# Mutations in a minibinder directed at an actinomycete zinc-finger protein

The starting design was a helical minibinder of 75 residues, modelled against a zinc-finger domain-containing protein from Actinomycetes, or possibly one domain of it. All structures and binding outcomes here were predicted by computer, and none was measured.

Target sequence: MTTELKHHWQPAERQRHAIAGPLPGGRQHGEGETLDTLCGRRVVAAESNELNWLWPTCDDCMEVAKERVGAKT

Starting design: SSADERRVLKILSEGYDKELLNKLKKIAEDPDAEKKAEKIAEEYAKEHFYSPKREKSLKRIVLLIVRVLRKLMAS

In silico complex, binder last:
Amino acid sequence: MTTELKHHWQPAERQRHAIAGPLPGGRQHGEGETLDTLCGRRVVAAESNELNWLWPTCDDCMEVAKERVGAKT
Amino acid sequence: SSADERRVLKILSEGYDKELLNKLKKIAEDPDAEKKAEKIAEEYAKEHFYSPKREKSLKRIVLLIVRVLRKLMAS
């Protein structure tokens, strides 16, 4: 699997959203960073803590992420 | 502890993932609740693309939630 189809997850705006590509430098995004999600929204990252990771998974992001994983070359 | 209870009560009252929390509520009174909760967390982490690090964190908080629920139900 190549990196162009990879995605990672980030709590933002009370949901977990998918972001294209691998974690940059292996680190979660910082609180306040503006991100473009796989579902086409622009969201502001929340602190990546234990409670925020319990926020609901964004359904639209999940749908796109599953398609990308299934679209292997 | 009372801090752990406040954390769990906040989780239960706010807009966290209801499907996960409802599964935990259903098994909270089971004699094997902690083993079942660990399995629920493992399945949830797989379905929701959790990394190994995040899965470990999820298992810990899920067990805490179940323990508090059992305490509240026994009162």
């Amino acid at each position: 699997m190549t990196t162009e189809l990879k995605h990672h997850w980030q709590p933002a705006e009370r949901q977990r959203h998918a972001i294209a590509g691998p974690l940059p430098g292996g680190r979660q995004h910082g609180e306040g960073e503006t991100l473009d999600t796989l579902c086409g929204r622009r969201v502001v990252a929340a602190e990546s803590n234990e409670l925020n990771w319990l926020w609901p998974t964004c359904d639209d992001c999940m749908e796109v992420a599953k398609e990308r994983v299934g679209a292997k070359t | 502890s009372s801090a752990d209870e406040r954390r769990v009560l906040k989780i239960l009252s706010e807009g966290y993932d209801k499907e996960l929390l409802n599964k935990l509520k259903k098994i909270a009174e089971d004699p094997d609740a902690e083993k079942k909760a660990e399995k629920i967390a493992e399945e949830y982490a797989k379905e929701h693309f959790y990394s190994p690090k995040r899965e470990k964190s999820l298992k810990r908080i899920v067990l805490l939630i179940v323990r508090v629920l059992r305490k509240l139900m026994a009162s």

The binder's first and fourth helices and two of its loops gathered around the target segment from Ser48 to Thr57. Binder Arg7 and Arg60 formed salt bridges with target Glu50, while binder Ile11, Tyr16 and Ile61 covered a hydrophobic patch around target Leu51 and Leu54. Binder Asp17 and Tyr50 hydrogen-bonded to the segment's backbone, and binder Phe49 lay against a separate surface that included target His7, Trp9 and Met62.

Each mutant was made from, and compared with, the best design so far, called the template.

## R54I

R54I, in the binder's fourth helix, was predicted to weaken binding. Arg54 had hydrogen-bonded to target Ser48 and rested against Trp53. Isoleucine kept the Trp53 contact but had no polar group for Ser48, and the bond from binder Ser57 to target Glu50 also disappeared. These polar losses probably explained the decline.

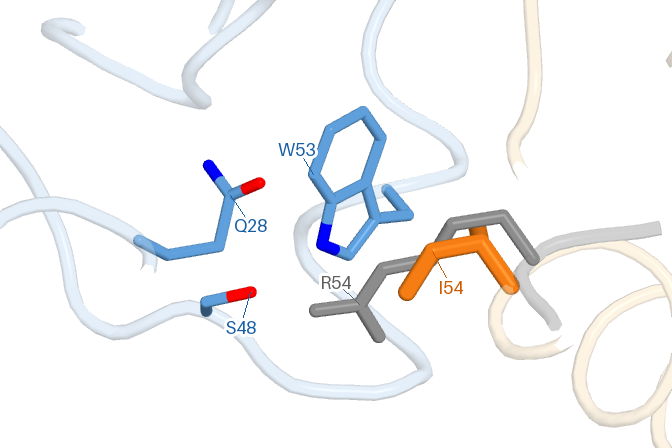
R54I near target Gln28, Ser48 and Trp53, with the old side chain gray, the new one orange and target residues blue. The close-ups each come from a single predicted structure, whose polar contacts are dashed; a bond that most other predictions lack is treated as absent in the text.

## F49R

F49R, in a binder loop, scored about level with the template and was not kept. Phenylalanine had contacted target His7, Trp9, Met62 and Lys66, whereas arginine reached only Trp9 and Met62. Binder His48 also lost contact with target Met62. The aromatic ring therefore appeared dispensable.

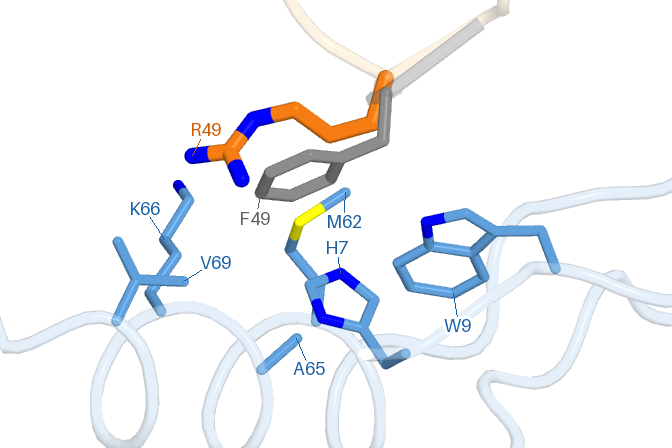
F49R beside target His7, Trp9, Met62 and Lys66.

## F49L

F49L also left predicted binding essentially unchanged and was set aside. Leucine lay against target Trp9, Met62 and Ala65, while binder His48 lost target Met62 and binder Ser57 lost its bond to target Glu50. A different hydrophobic shape seemed to offer no advantage.

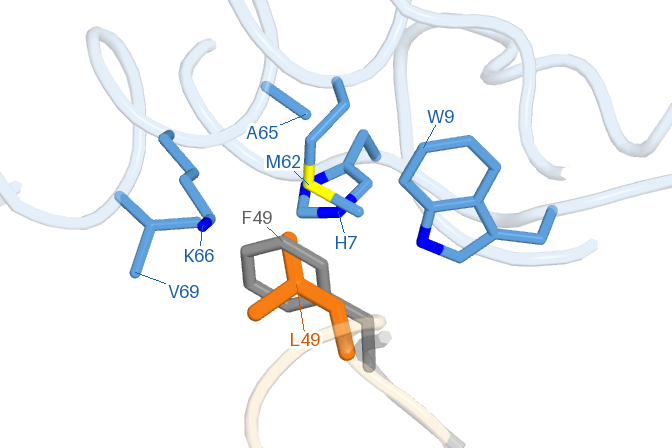
F49L beside target His7, Trp9, Met62 and Ala65.

## L20I

The L20I mutant, altered in the second helix, was expected to be a stronger binder and became the template. Leu20 had only grazed target Leu54, and isoleucine made no persistent target contact, so the contacts did not explain the gain.

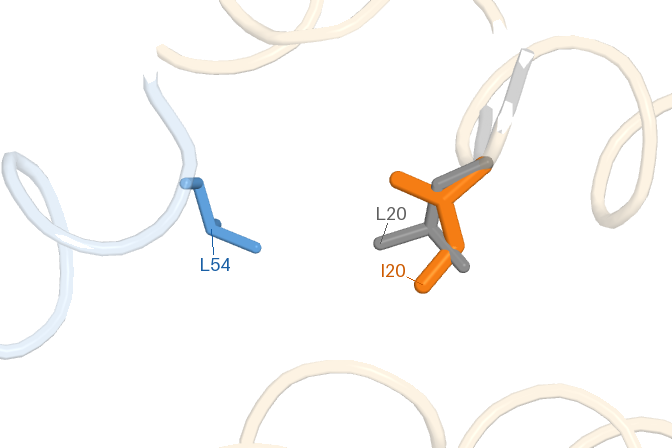
L20I near target Leu54.

## R54I on the L20I template

On the new template, R54I was again expected to hurt. The target Trp53 contact survived and the Ser48 hydrogen bond was lost. No other contact changed this time, which pointed more directly to that bond.

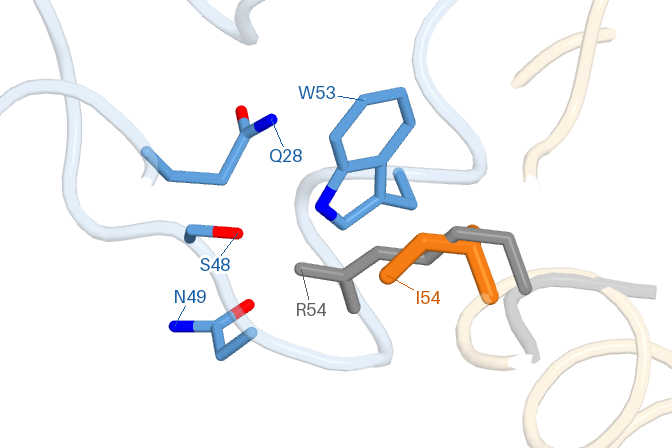
R54I with target Gln28, Ser48, Asn49 and Trp53.

## F49E

F49E was predicted to strengthen binding greatly and was carried forward with L20I. Glutamate gave up phenylalanine's contacts with target Lys66 and Val69 but stayed against Trp9 and Met62, and it formed hydrogen bonds with His7 and Trp9. A carboxylate can accept such bonds from ring NH groups, which phenylalanine, arginine and leucine side chains cannot readily do. That probably outweighed the losses, including binder His48's contact with target Met62.

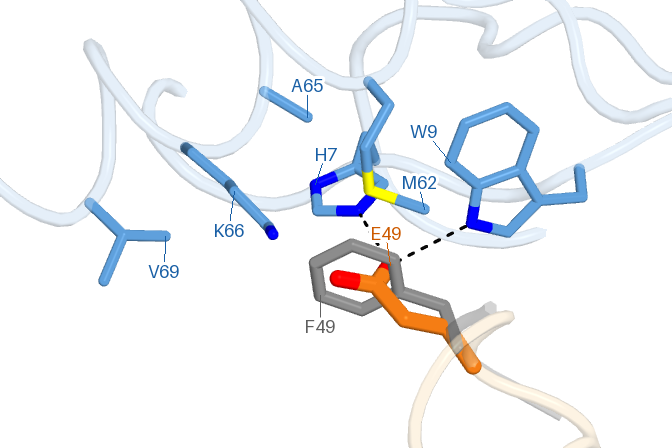
F49E among target His7, Trp9, Met62, Lys66 and Val69.

## R54I on the L20I/F49E template

Here R54I scored far below the template. Isoleucine again touched target Trp53 without bonding to Ser48, and the new bonds from binder Glu49 apparently did not make Arg54 redundant.

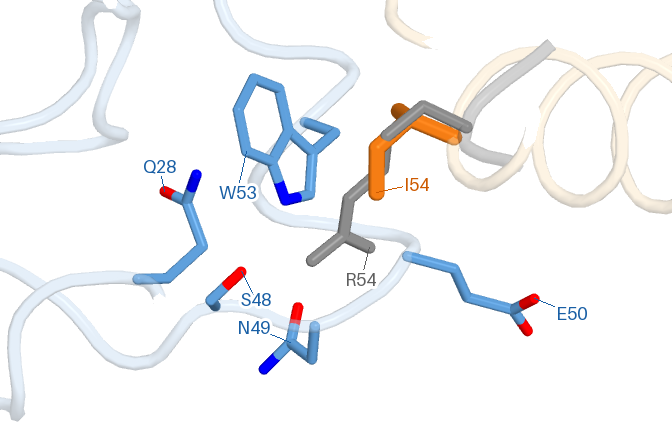
R54I with target Ser48, Glu50 and Trp53.

## D17T

With D17T, in the loop after the first helix, the modelled interaction got weaker. Threonine preserved Asp17's backbone-to-backbone hydrogen bond with target Leu54 but leaned on Leu54 instead of Pro56. Binder His48 gained packing against target Thr57, while binder Tyr50 lost its packing against target Trp53. Branching close to the backbone may have shifted how the loop sat.

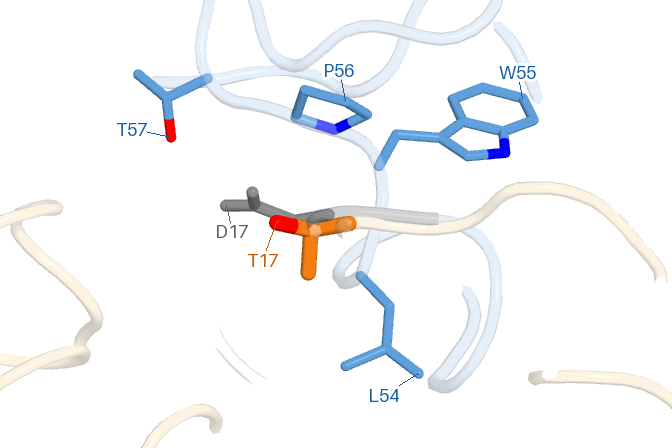
D17T beside target Leu54, Trp55, Pro56 and Thr57.

## D17W

The D17W mutant was expected to be a much weaker binder, so Asp17 stayed. Tryptophan contacted target Leu54 and bonded to its backbone, but the pairing between backbones and the Pro56 contact were gone. Binder Tyr16 came away from target Leu51 and Leu54, and binder Tyr50 no longer lay against target Trp53. The bulky ring probably disturbed the fit more than new packing by binder His48 and Ser57 could offset.

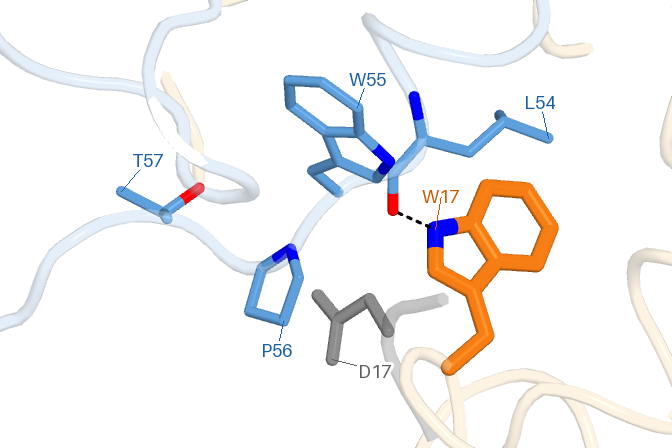
D17W beside target Leu54, Trp55, Pro56 and Thr57.

## I61L

I61L, in the fourth helix, was expected to help and joined L20I/F49E in the template. Isoleucine had contacted target Glu50 and Leu54, whereas leucine contacted Glu50 and Leu51. The side chains are equal in size, so moving the branch point outward may have improved the fit to this hydrophobic patch.

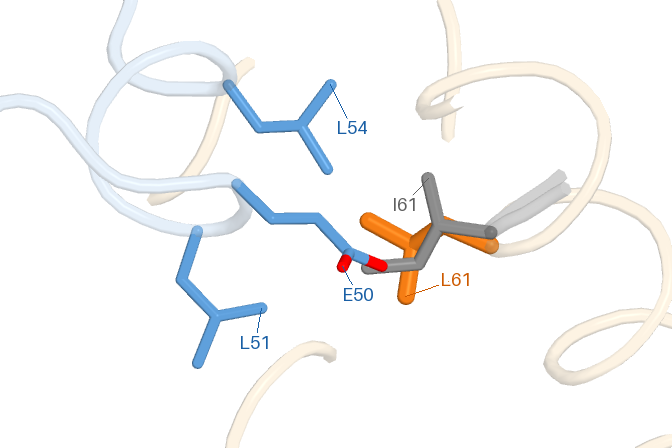
I61L with target Glu50, Leu51 and Leu54.

## E14L

The loop mutation E14L was predicted to weaken binding sharply. Glu14 had made only marginal contact with target Arg14, and leucine had no lasting contact. Binder Leu61 also shifted from target Leu51 to Leu54. Lost charge attraction to Arg14 was plausible, but the contacts did not account for so large an effect.

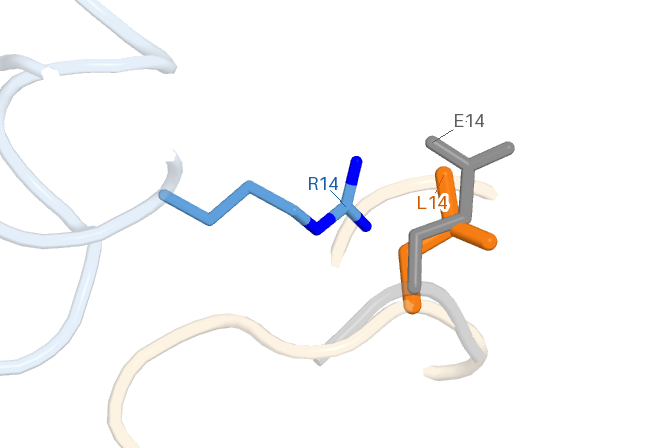
E14L near target Arg14.

## E49K

With E49K, the modelled interaction became much weaker. Lysine touched only target Met62, forfeiting glutamate's hydrogen bonds to His7 and Trp9. Binder Tyr44 gained a bond to target Arg16, and binder Leu61 moved from target Leu51 to Leu54. Since arginine had earlier matched phenylalanine here, the missing acceptor was a likelier cause than the positive charge itself.

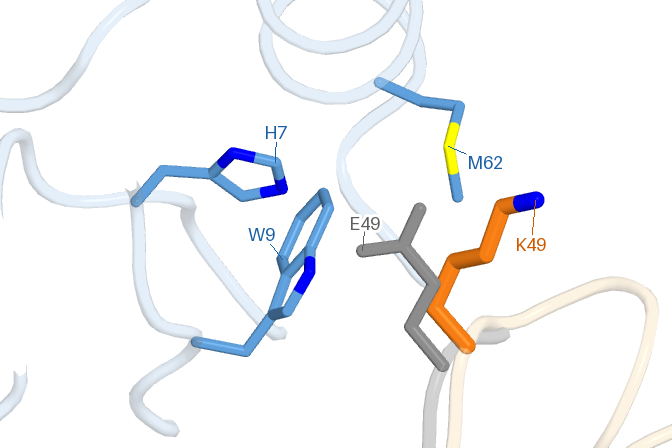
E49K beside target His7, Trp9 and Met62.

## I20M

I20M scored far below the template. Both isoleucine and methionine merely brushed target Leu54, and binder Leu61 again traded target Leu51 for Leu54. Direct contacts left the result unexplained, although side-chain shape at this position may have mattered within the binder's own fold.

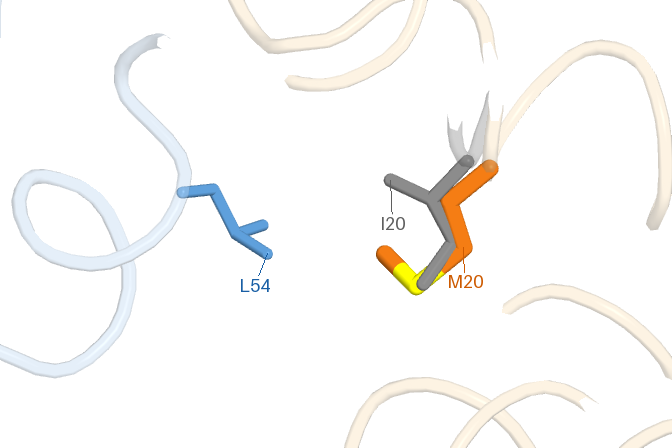
I20M near target Leu54.

## G15Y

G15Y was expected to hurt badly. The loop glycine had lightly touched target Arg14 and Pro56, whereas tyrosine settled against Arg14 and Trp55. The added contact brought no net benefit, perhaps because the loop needed glycine's small size or backbone freedom.

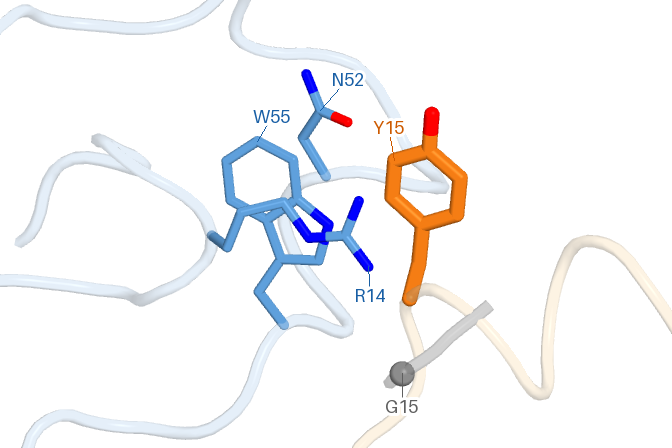
G15Y with target Arg14, Asn52 and Trp55.

## S57A

S57A, in the fourth helix, made little difference to predicted binding and was not adopted. Serine had scarcely reached target Glu50 in this template, while alanine rested against it. Binder Arg60 regained its salt bridge to that glutamate as binder Leu61 lost contact with it, so the changes may have cancelled.

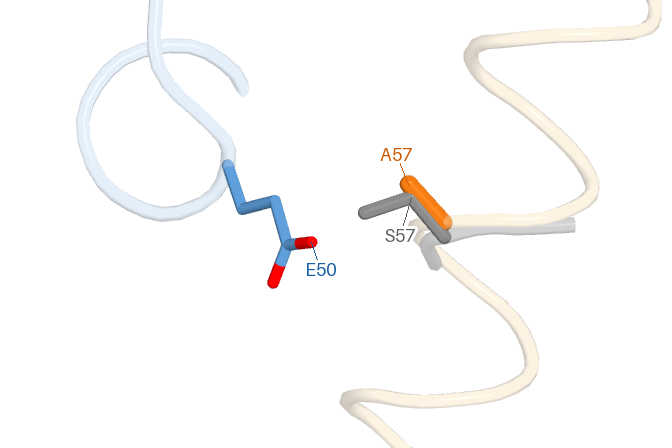
S57A beside target Glu50.

## H48T

H48T, in the third helix, scored on a par with the template, which was retained. Threonine kept the backbone hydrogen bond to target Arg16 but lost histidine's bond to target Thr57. Binder Tyr50 also parted from target Arg16, and binder Leu61 from target Leu51. None of the lost contacts seemed essential, which cautioned against attributing earlier outcomes to the Leu51 contact alone.

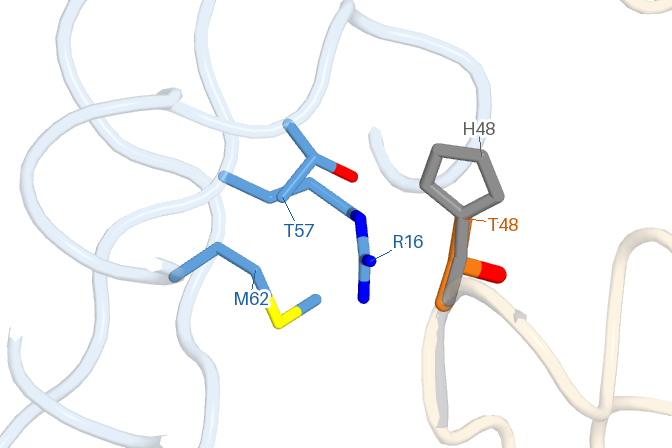
H48T with target Arg16, Thr57 and Met62.

## R54I on the L20I/F49E/I61L template

This R54I mutant was expected to be a far weaker binder. Isoleucine stayed against target Trp53 without the Ser48 bond, and binder Leu61 lost contact with target Glu50. The missing bond, common to every background tested, remained the likeliest cause.

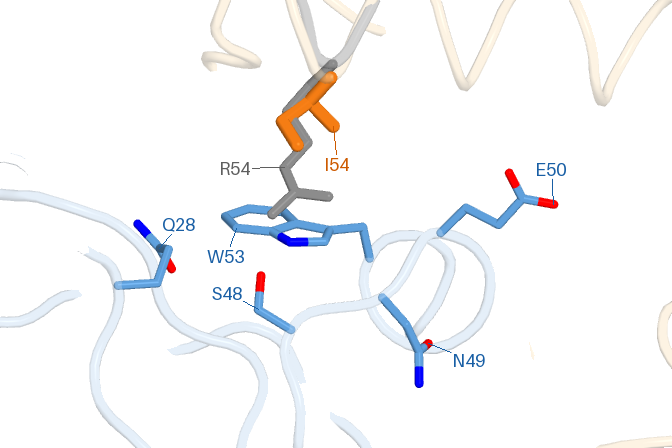
R54I with target Ser48, Asn49, Glu50 and Trp53.

## I11Y

I11Y, in the first helix, was predicted to weaken binding greatly. Tyrosine retained isoleucine's contact with target Leu51 and added a hydrogen bond to the Asn52 backbone, while binder Leu58 and Leu61 gained contact with target Leu54. These gains did not explain the decline, though the larger ring may have strained the fit.

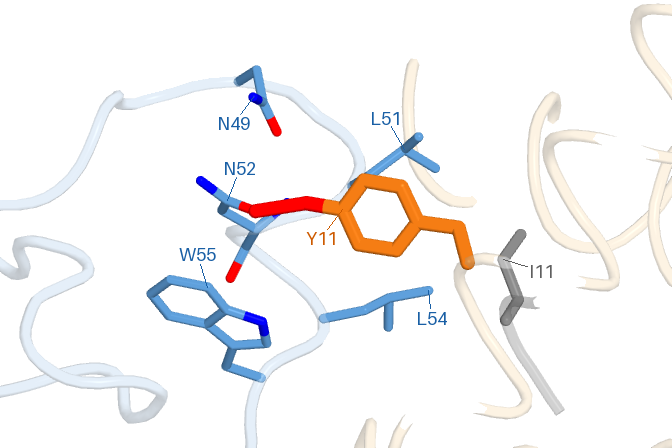
I11Y among target Leu51, Asn52, Leu54 and Trp55.

## The final design and what the predictions favored

The best design was L20I/F49E/I61L. It scored far above the starting design, and its interface was predicted with confidence.

Final sequence: SSADERRVLKILSEGYDKEILNKLKKIAEDPDAEKKAEKIAEEYAKEHEYSPKREKSLKRLVLLIVRVLRKLMAS

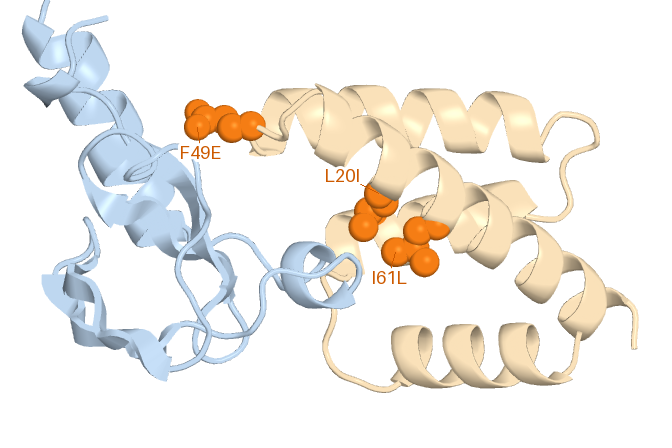
The final complex, with the target pale blue, the binder pale orange and the L20I/F49E/I61L side chains as orange spheres.

The predictions favored a binder with well-matched polar groups around a compact hydrophobic contact. The clearest preferences were glutamate at binder position 49, accepting hydrogen bonds from target His7 and Trp9, and arginine at 54, bonding to target Ser48 while lying against Trp53. Binder Ile11, Tyr16 and Leu61 covered the patch around target Leu51, with leucine preferred to isoleucine at 61. Binder Asp17 and Tyr50 bonded to the target backbone, and binder Arg7 paired with target Glu50, although Arg7, Tyr16 and Tyr50 were never varied.

Binder Glu14, Gly15 and Ile20 were favored despite little direct contact, whereas positions 48 and 57 tolerated smaller side chains. The predictions argued against large aromatic residues at 11, 15 and 17, as well as leucine at 14, threonine at 17, methionine at 20, lysine at 49 and isoleucine at 54.